User: Here are a target, holo-[acyl-carrier-protein] synthase, and a 64-residue minibinder. How does the starting design sit?

Target: MIIGTGIDIVELERFRRSIERYGKHFLDHVFSAEEQARAPASDIGRLNYFAGRWAAKEAVAKVLGTGICAQCAWTDIVLCNRQCGKPVVELYGSGAETARALGIVRIHVSISHERNYACAVAIGEGV

Starting design: NRLKELYERAKRGELTEELMEEIKEARKELKKSGKMTDEAKDMLMDANAMYIVATGDKPISIFN

Predicted complex (target, then binder):
């Protein structure tokens, strides 16, 4: 059963300016150390990687109906890759509790990029 | 306009939950009126980033 859906799109240049302006402090509050360590080495690849995962976290927060807040922080949402390269969402802390309270047992995500944008869709699945 | 006034308050360091809620409401008004310009989007993203950096563990989404 589909409990909720979310979609988000972010302009890469606008996102790049936030990273340029606020640096590692910004990244540390949004992304786990593991997420940061897995980023591509190239500037363009790194930008696409973080922008896509930002859009995914916003999309997941929309699935929960909360947005990013005390009930679902940026770092409560962690994206990993399966062996096939597909992104997988892991929820922690208050984000995990919020999902459980809604009857969500799994969140599916997909991330897509274009030259100027990254976008993500999320679907919350229940029993 | 209202968003610009709120953004200037954020730049001066007034990074409170109350200000971010006002910014969130201003964003909703811009969407309804069809006045969501690139400049407005820039201010919204920058205010959000400033808040993230300043508060860390006290997240608020202005884009919800």
């Amino acid at each position: 059963m589909i409990i909720g859906t979310g979609i988000d799109i972010v302009e890469l240049e606008r996102f790049r300016r936030s990273i340029e302006r606020y640096g590692k402090h910004f990244l540390d509050h949004v992304f786990s150390a593991e997420e940061q360590a897995r980023a591509p080495a190239s500037d363009i690849g790194r930008l696409n990687y973080f922008a896509g995962r930002w859009a995914a976290k916003e999309a997941v927060a929309k699935v929960l109906g909360t947005g990013i807040c005390a009930q679902c922080a940026w770092t409560d949402i962690v994206l990993c890759n399966r062996q096939c390269g597909k992104p997988v969402v892991e929820l922690y802390g208050s984000g995990a509790e919020t999902a459980r309270a809604l009857g969500i047992v799994r969140i599916h995500v997909s991330i897509s990029h274009e030259r100027n944008y990254a976008c993500a869709v999320a679907i919350g699945e229940g029993v | 306009n209202r968003l610009k006034e709120l953004y200037e308050r954020a730049k001066r360091g007034e990074l409170t939950e109350e200000l971010m809620e006002e910014i969130k409401e201003a964003r909703k008004e811009l969407k309804k009126s069809g006045k969501m310009t690139d400049e407005a989007k820039d201010m919204l993203m920058d205010a959000n980033a400033m808040y993230i950096v300043a508060t860390g563990d006290k997240p608020i989404s202005i884009f919800n």

Expert: Its third helix lies along the target. Binder Met45, Ala49, Ile52 and Val53 cover an aromatic patch including target Phe15, Tyr22, Phe26, Trp54 and Trp74. Binder Asp42 and Asp46 pair with target arginines, and the tail follows the target loop around Ile68. All structures and outcomes here are computed predictions, untested by experiment.

User: The first round changes binder proline 59 to serine. The proline rests on target Cys69 and Ala73. Is the variant tighter or looser?

Expert: Looser, by prediction. Serine keeps only Cys69. Binder Lys58 gains contacts, but Ile52 loses target Phe26, Trp54 and Trp74, suggesting that proline's rigidity helps seat the neighboring helix. The start remains the working design, which only an improvement replaces.

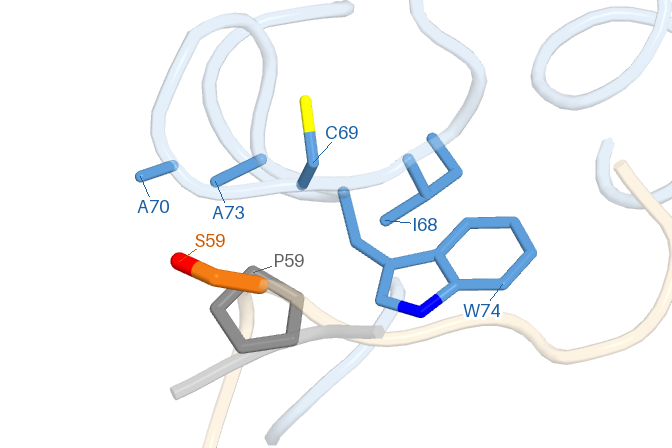
Proline 59 to serine near target Cys69 and Ala73, with the old side chain gray, the new orange and target residues blue. Here and below, any dashes link polar atoms that lie close in one sampled model; only those that persist from model to model count as bonds in the text.

User: How is binding affected by alanine 49 to tryptophan with glycine 56 to glutamine? The alanine touches target Tyr22 and Phe26; the glycine grazes His29.

Expert: Negatively, in the prediction. Tryptophan adds target Phe15, Ser18 and Ile19, while glutamine still grazes His29. Binder Met45 loses Phe15, so the large ring may crowd it, though neither substitution is tested alone.

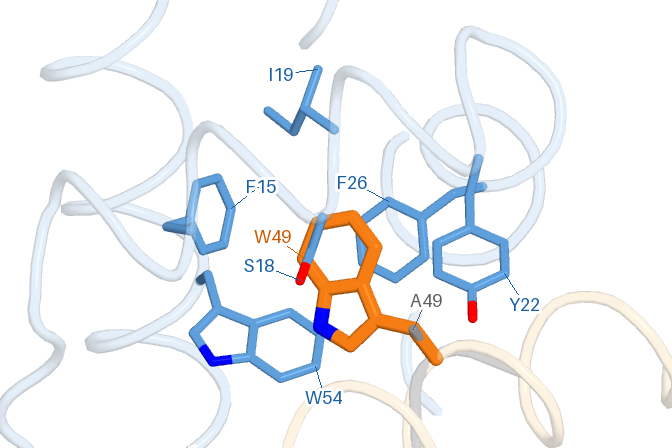
Alanine 49 to tryptophan among target Phe15, Tyr22 and Phe26.

User: Aspartate 38 to threonine alters a residue that brushes target Arg14. Which binds more tightly, variant or working design?

Expert: Neither; they are predicted to be about equivalent. Threonine also just brushes Arg14, so the position probably contributes little. Aspartate stays.

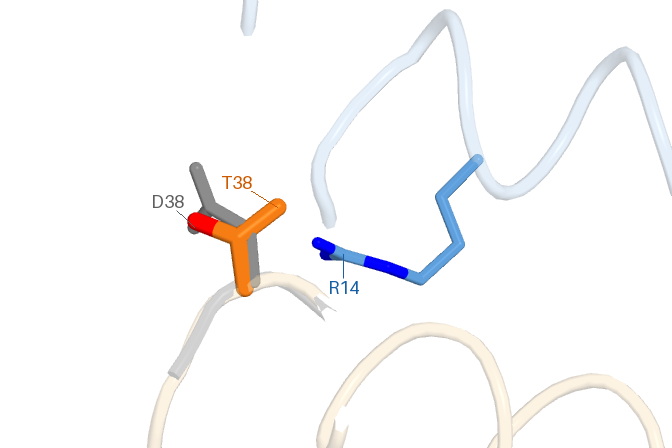
Aspartate 38 to threonine beside target Arg14.

User: With arginine 9 to lysine and methionine 45 to aspartate, does the binder hold on differently? The arginine has no lasting contact; the methionine lies against target Arg14, Phe15 and Trp54.

Expert: Yes, it is expected to lose hold. Lysine makes no lasting contact either. Aspartate leaves both rings and forms a salt bridge with Arg14, while binder Asp42 loses its own. A charge probably cannot replace the nonpolar packing.

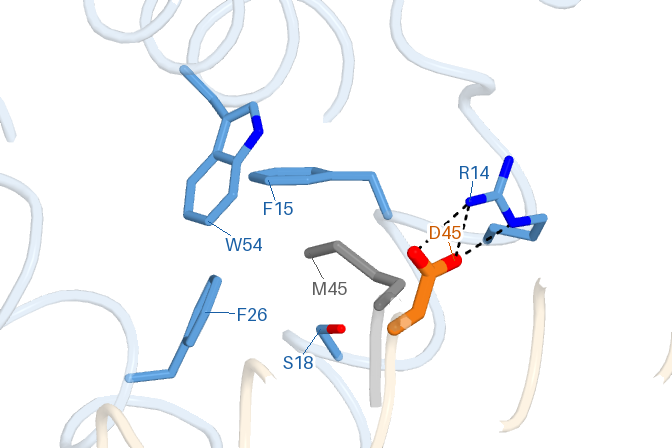
Methionine 45 to aspartate near target Arg14, Phe15 and Trp54.

User: Binder Ile52 nestles among target Phe26, His29, Val30, Trp54 and Trp74. Is isoleucine 52 to glutamate tighter or looser?

Expert: Far looser, as modelled, with no reliable placement from which to read contacts. Burying a charge in this largely hydrophobic pocket is probably too costly.

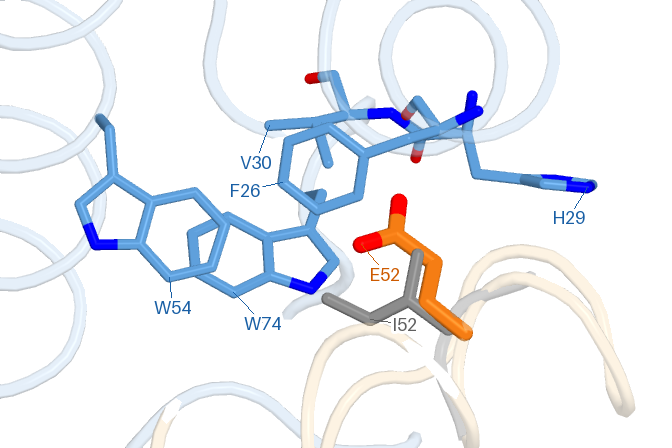
Isoleucine 52 to glutamate, overlaid on the earlier pose, near target Phe26, Trp54 and Trp74.

User: What do tyrosine 7 to tryptophan and proline 59 to serine do to binding? The tyrosine skims target Arg21; the proline meets Cys69 and Ala73.

Expert: Predicted binding weakens. Tryptophan finds no stable contact, serine again keeps only Cys69, and binder Ile52 loses target Trp54. The serine is unfavorable alone and could account for this.

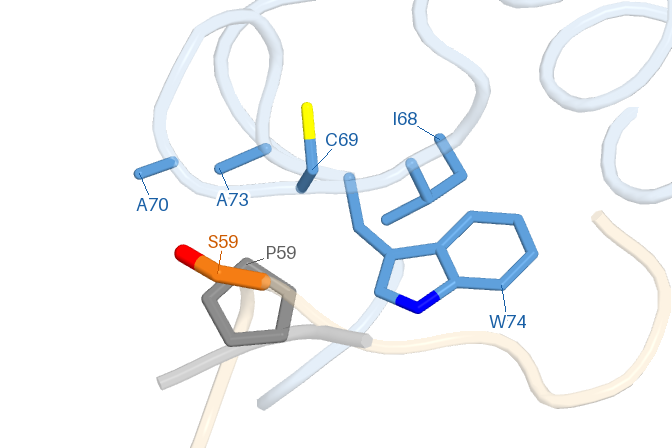
Proline 59 to serine beside target Cys69, Ala73 and Trp74.

User: Take glutamate 21 to lysine with threonine 55 to asparagine, where neither original steadily touches the target. Does the variant or the working design bind more tightly?

Expert: The variant, by prediction, so both substitutions carry forward. Neither new residue makes steady contact, but binder Ser61 gains packing against target Trp74, and binder Asn64 hydrogen-bonds to target Ile68's backbone. The effect seems indirect and cannot be assigned to either substitution.

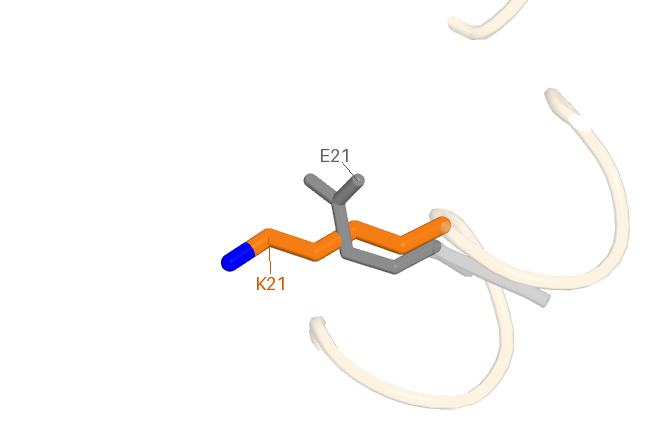
Glutamate 21 to lysine, with no target residue close enough to draw.

User: Does the hold change with aspartate 38 to tryptophan and isoleucine 52 to tryptophan? The aspartate brushes target Arg14; the isoleucine fills the hydrophobic pocket.

Expert: Yes, the computed hold drops sharply, and no dependable pose emerges. The pocket may be too small for tryptophan, although position 38 could contribute.

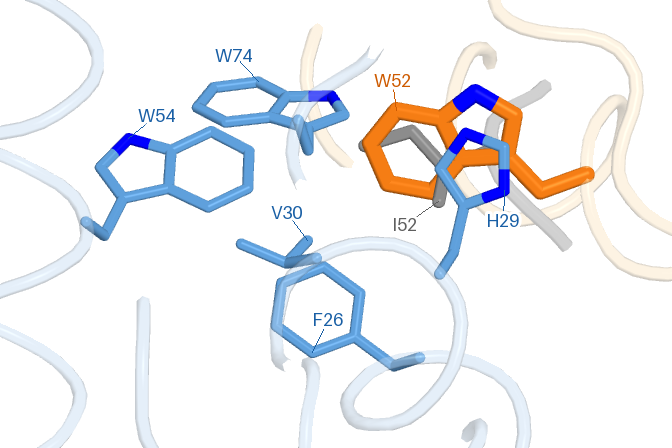
Isoleucine 52 to tryptophan with target Phe26, Trp54 and Trp74.

User: Is glycine 56 to arginine with proline 59 to arginine tighter or looser? The glycine grazes target His29; the proline sits against Cys69 and Ala73.

Expert: Much looser, in the prediction. Binder Arg56 leans on His29, while Arg59 touches Ala73 and makes a backbone hydrogen bond with Cys69. The recently gained contacts of binder Ser61 and Asn64 vanish. Replacing both glycine and proline may reshape the loop.

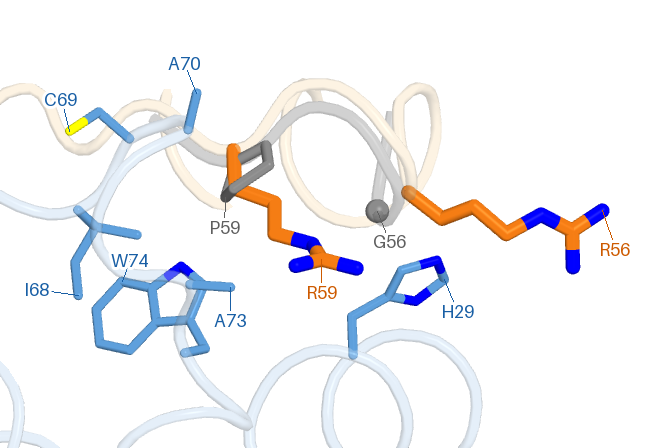
Glycine 56 and proline 59 to arginine near target His29, Cys69 and Ala73.

User: How does binding respond to proline 59 to aspartate with isoleucine 60 to valine? The proline has those same partners; the isoleucine skims target Ile68 and Trp74.

Expert: Negatively, as computed. Both new residues make only glancing contact, and the same binder Ser61 and Asn64 contacts disappear. This again suggests that proline organizes the tail, though valine may share responsibility.

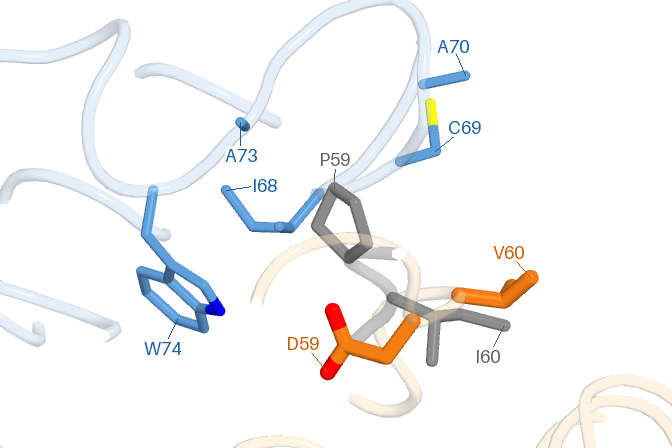
Proline 59 to aspartate and isoleucine 60 to valine near target Ile68, Cys69 and Trp74.

User: Binder Ser61 hydrogen-bonds to target Glu58 and Ile68's backbone, and touches Ile68 and Trp74. Which binds more tightly, serine 61 to aspartate or the working design?

Expert: Neither; predicted affinity is similar, so serine stays. Aspartate puts a like charge near Glu58, and binder Asn64 loses its Ile68 bond. Position 61 keeps its packing and backbone bond, which may explain the tolerance.

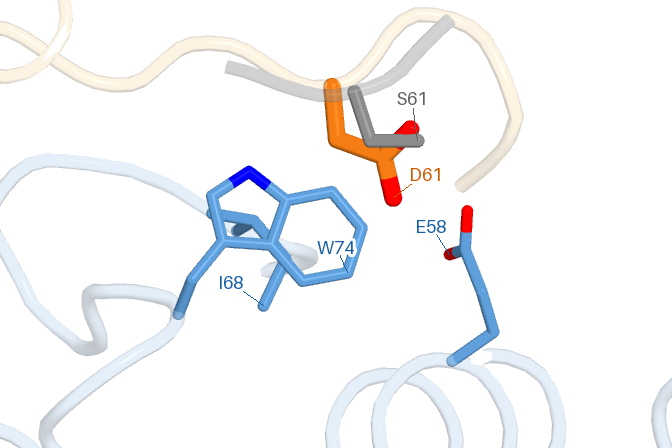
Serine 61 to aspartate beside target Glu58, Ile68 and Trp74.

User: Do lysine 41 to arginine and aspartate 46 to isoleucine alter the hold? The lysine lies against target Arg14; the aspartate salt-bridges Arg21 and hydrogen-bonds to Tyr22.

Expert: Yes, the modelled hold is far weaker, and the binder's placement is uncertain. Isoleucine can make neither polar interaction, a likely cause, though the arginine's effect is not isolated.

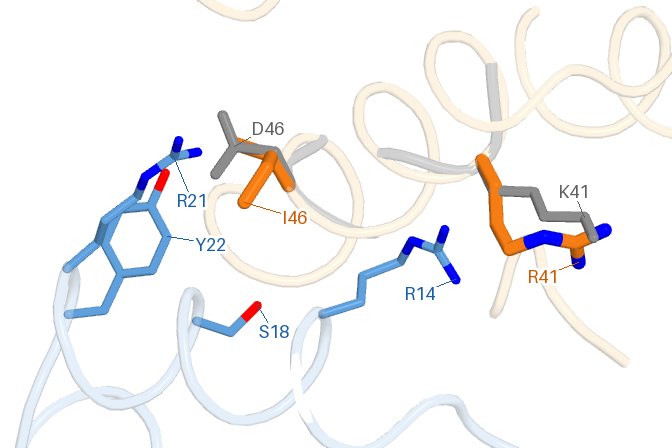
Lysine 41 to arginine and aspartate 46 to isoleucine, overlaid on the earlier pose, near target Arg14, Arg21 and Tyr22.

User: Is tyrosine 7 to arginine tighter or looser? The tyrosine only skims target Arg21.

Expert: Looser, by prediction. Arginine makes no persistent contact, and the interface offers no clear explanation.

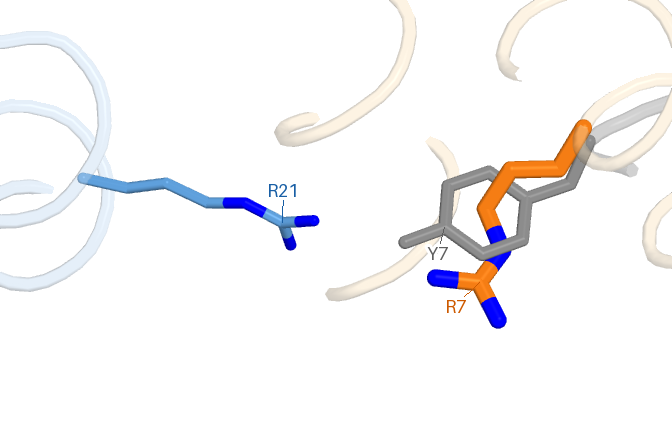
Tyrosine 7 to arginine near target Arg21.

User: How is binding affected by valine 53 to serine? The valine touches target Tyr22, His25 and Phe26.

Expert: Positively, in the prediction, and serine joins the working design. It touches only Tyr22, but binder Ile52 gains a backbone hydrogen bond to target His29, and binder Phe63 reaches target Trp54. A smaller side chain may let the helix end settle better.

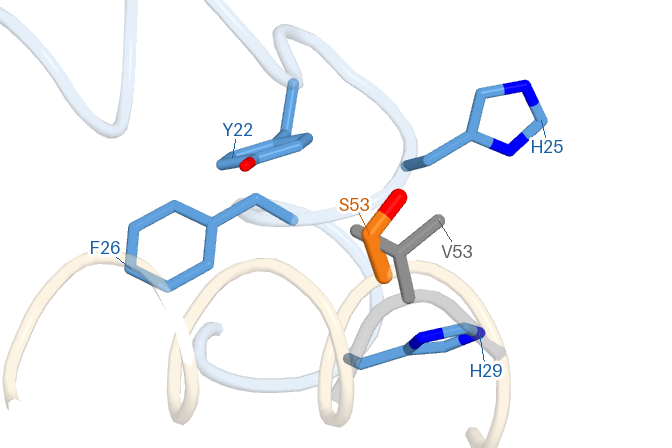
Valine 53 to serine among target Tyr22, His25, Phe26 and His29.

User: Compare methionine 45 to threonine with the working design, where methionine spans target Arg14, Phe15 and Trp54. Which binds more tightly?

Expert: The working design is predicted to. Threonine keeps only Arg14, and binder Ile52 and Phe63 lose target Val30 and Trp54, respectively. Like aspartate, threonine seems too short and polar to cover the rings.

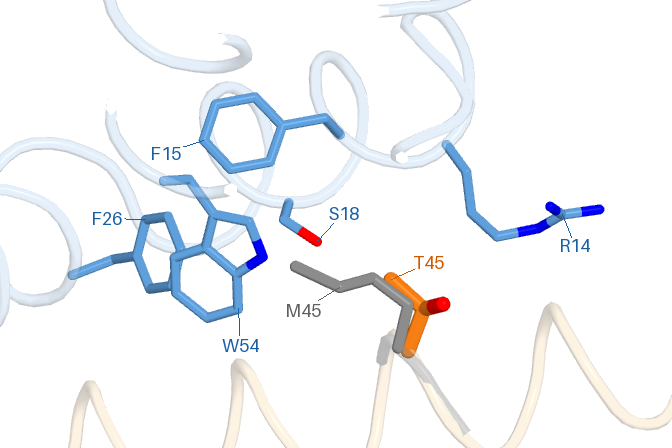
Methionine 45 to threonine near target Arg14, Phe15 and Trp54.

User: With lysine 41 to tyrosine and serine 61 to asparagine, is the hold different? The lysine meets target Arg14; the serine contacts Glu58, Ile68 and Trp74.

Expert: Yes, it is expected to weaken greatly. Both replacements keep those partners, and binder Ser53 gains contacts, but binder Phe63 loses target Trp54 and binder Asn64 its Ile68 bond. These shifts do not clearly explain so large a drop or single out either substitution.

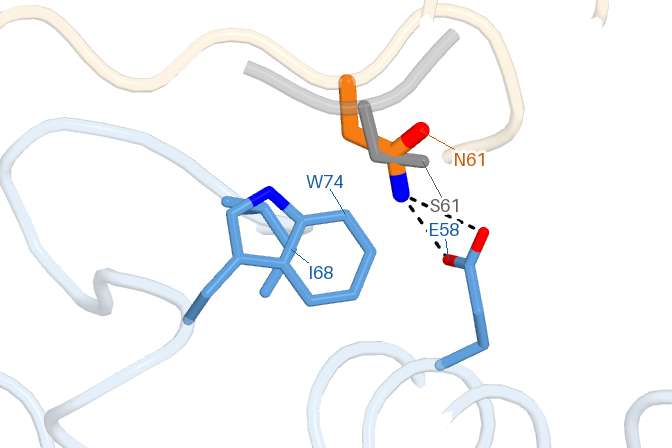
Serine 61 to asparagine beside target Glu58, Ile68 and Trp74.

User: Is aspartate 42 to arginine with serine 53 to valine tighter or looser? The aspartate pairs with target Arg14 and Arg17, near Glu11; the serine touches Tyr22.

Expert: Far looser, as computed. Arginine rests against Arg14 with the salt bridges gone. Valine regains target His25 and Phe26, while binder Ile52 loses its His29 bond. Valine undoes an earlier gain, and charge repulsion probably adds to the loss.

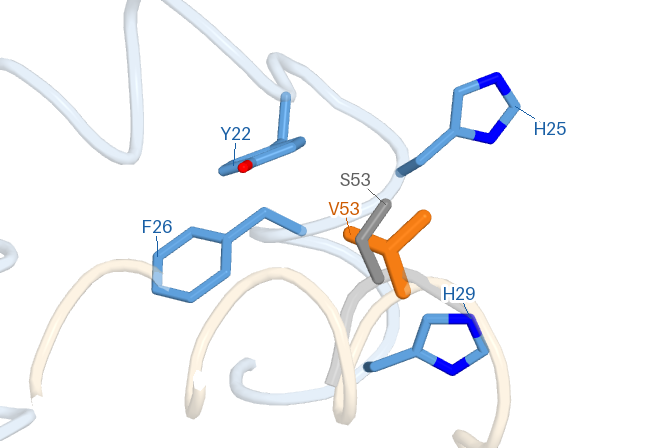
Serine 53 to valine among target Tyr22, His25, Phe26 and His29.

User: What does isoleucine 60 to phenylalanine do to binding? The isoleucine lightly touches target Ile68 and Trp74.

Expert: Predicted binding improves, and phenylalanine is kept. It touches the same residues just as lightly, so the contacts leave the gain unexplained.

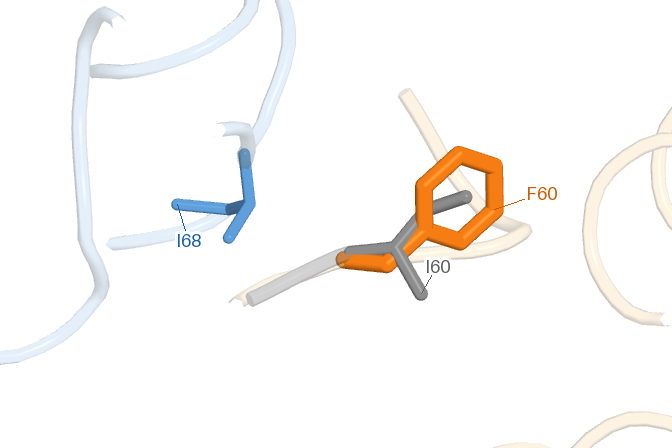
Isoleucine 60 to phenylalanine beside target Ile68.

User: Phenylalanine 60 to tryptophan enlarges that lightly touching ring. Which binds more tightly, variant or working design?

Expert: The working design, by a wide predicted margin. Tryptophan gains a backbone hydrogen bond to target Trp74, but binder Ile52 loses target Val30, and binder Asn64 its bond to target Glu58's backbone. The extra bulk may displace the tail.

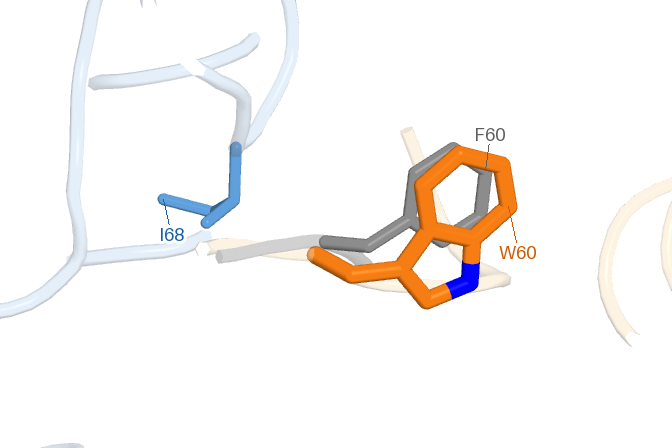
Phenylalanine 60 to tryptophan beside target Ile68.

User: Which design is best overall?

Expert: The one combining glutamate 21 to lysine, valine 53 to serine, threonine 55 to asparagine and isoleucine 60 to phenylalanine. It is predicted to bind far better than the start, with a confidently modelled interface.

Final design: NRLKELYERAKRGELTEELMKEIKEARKELKKSGKMTDEAKDMLMDANAMYISANGDKPFSIFN

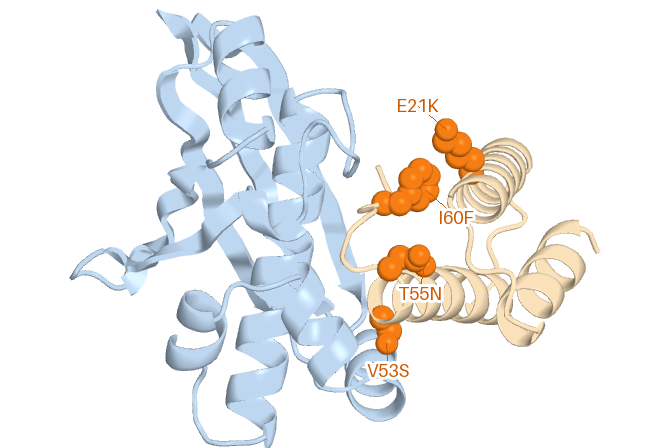
The final complex, with the target pale blue, the binder pale orange and substituted side chains as orange spheres.

User: What does this target want from a binder?

Expert: The predictions favor a helix with acidic residues beside a nonpolar core. Binder Asp42 and Asp46 pair with target Arg14, Arg17 and Arg21. The binder's long Met45 reaches target Phe15 and Trp54, and its Ile52 fits the pocket lined by target Phe26, Val30, Trp54 and Trp74. Small residues appear to suit binder positions 49 and 53.

In the binder's tail, they favor Pro59 and Phe60, with Ser61 and Asn64 engaging target Glu58 and Ile68. Binder Lys21 and Asn55 are favored as a pair, without steady contact of their own.

They argue against charge at 52, short polar residues at 45, replacing Pro59 or Tyr7, and tryptophan at 60. Paired substitutions also caution against tryptophan at 49 or 52 and against removing the aspartate at 42 or 46. Added contacts often fail to help when existing ones are lost.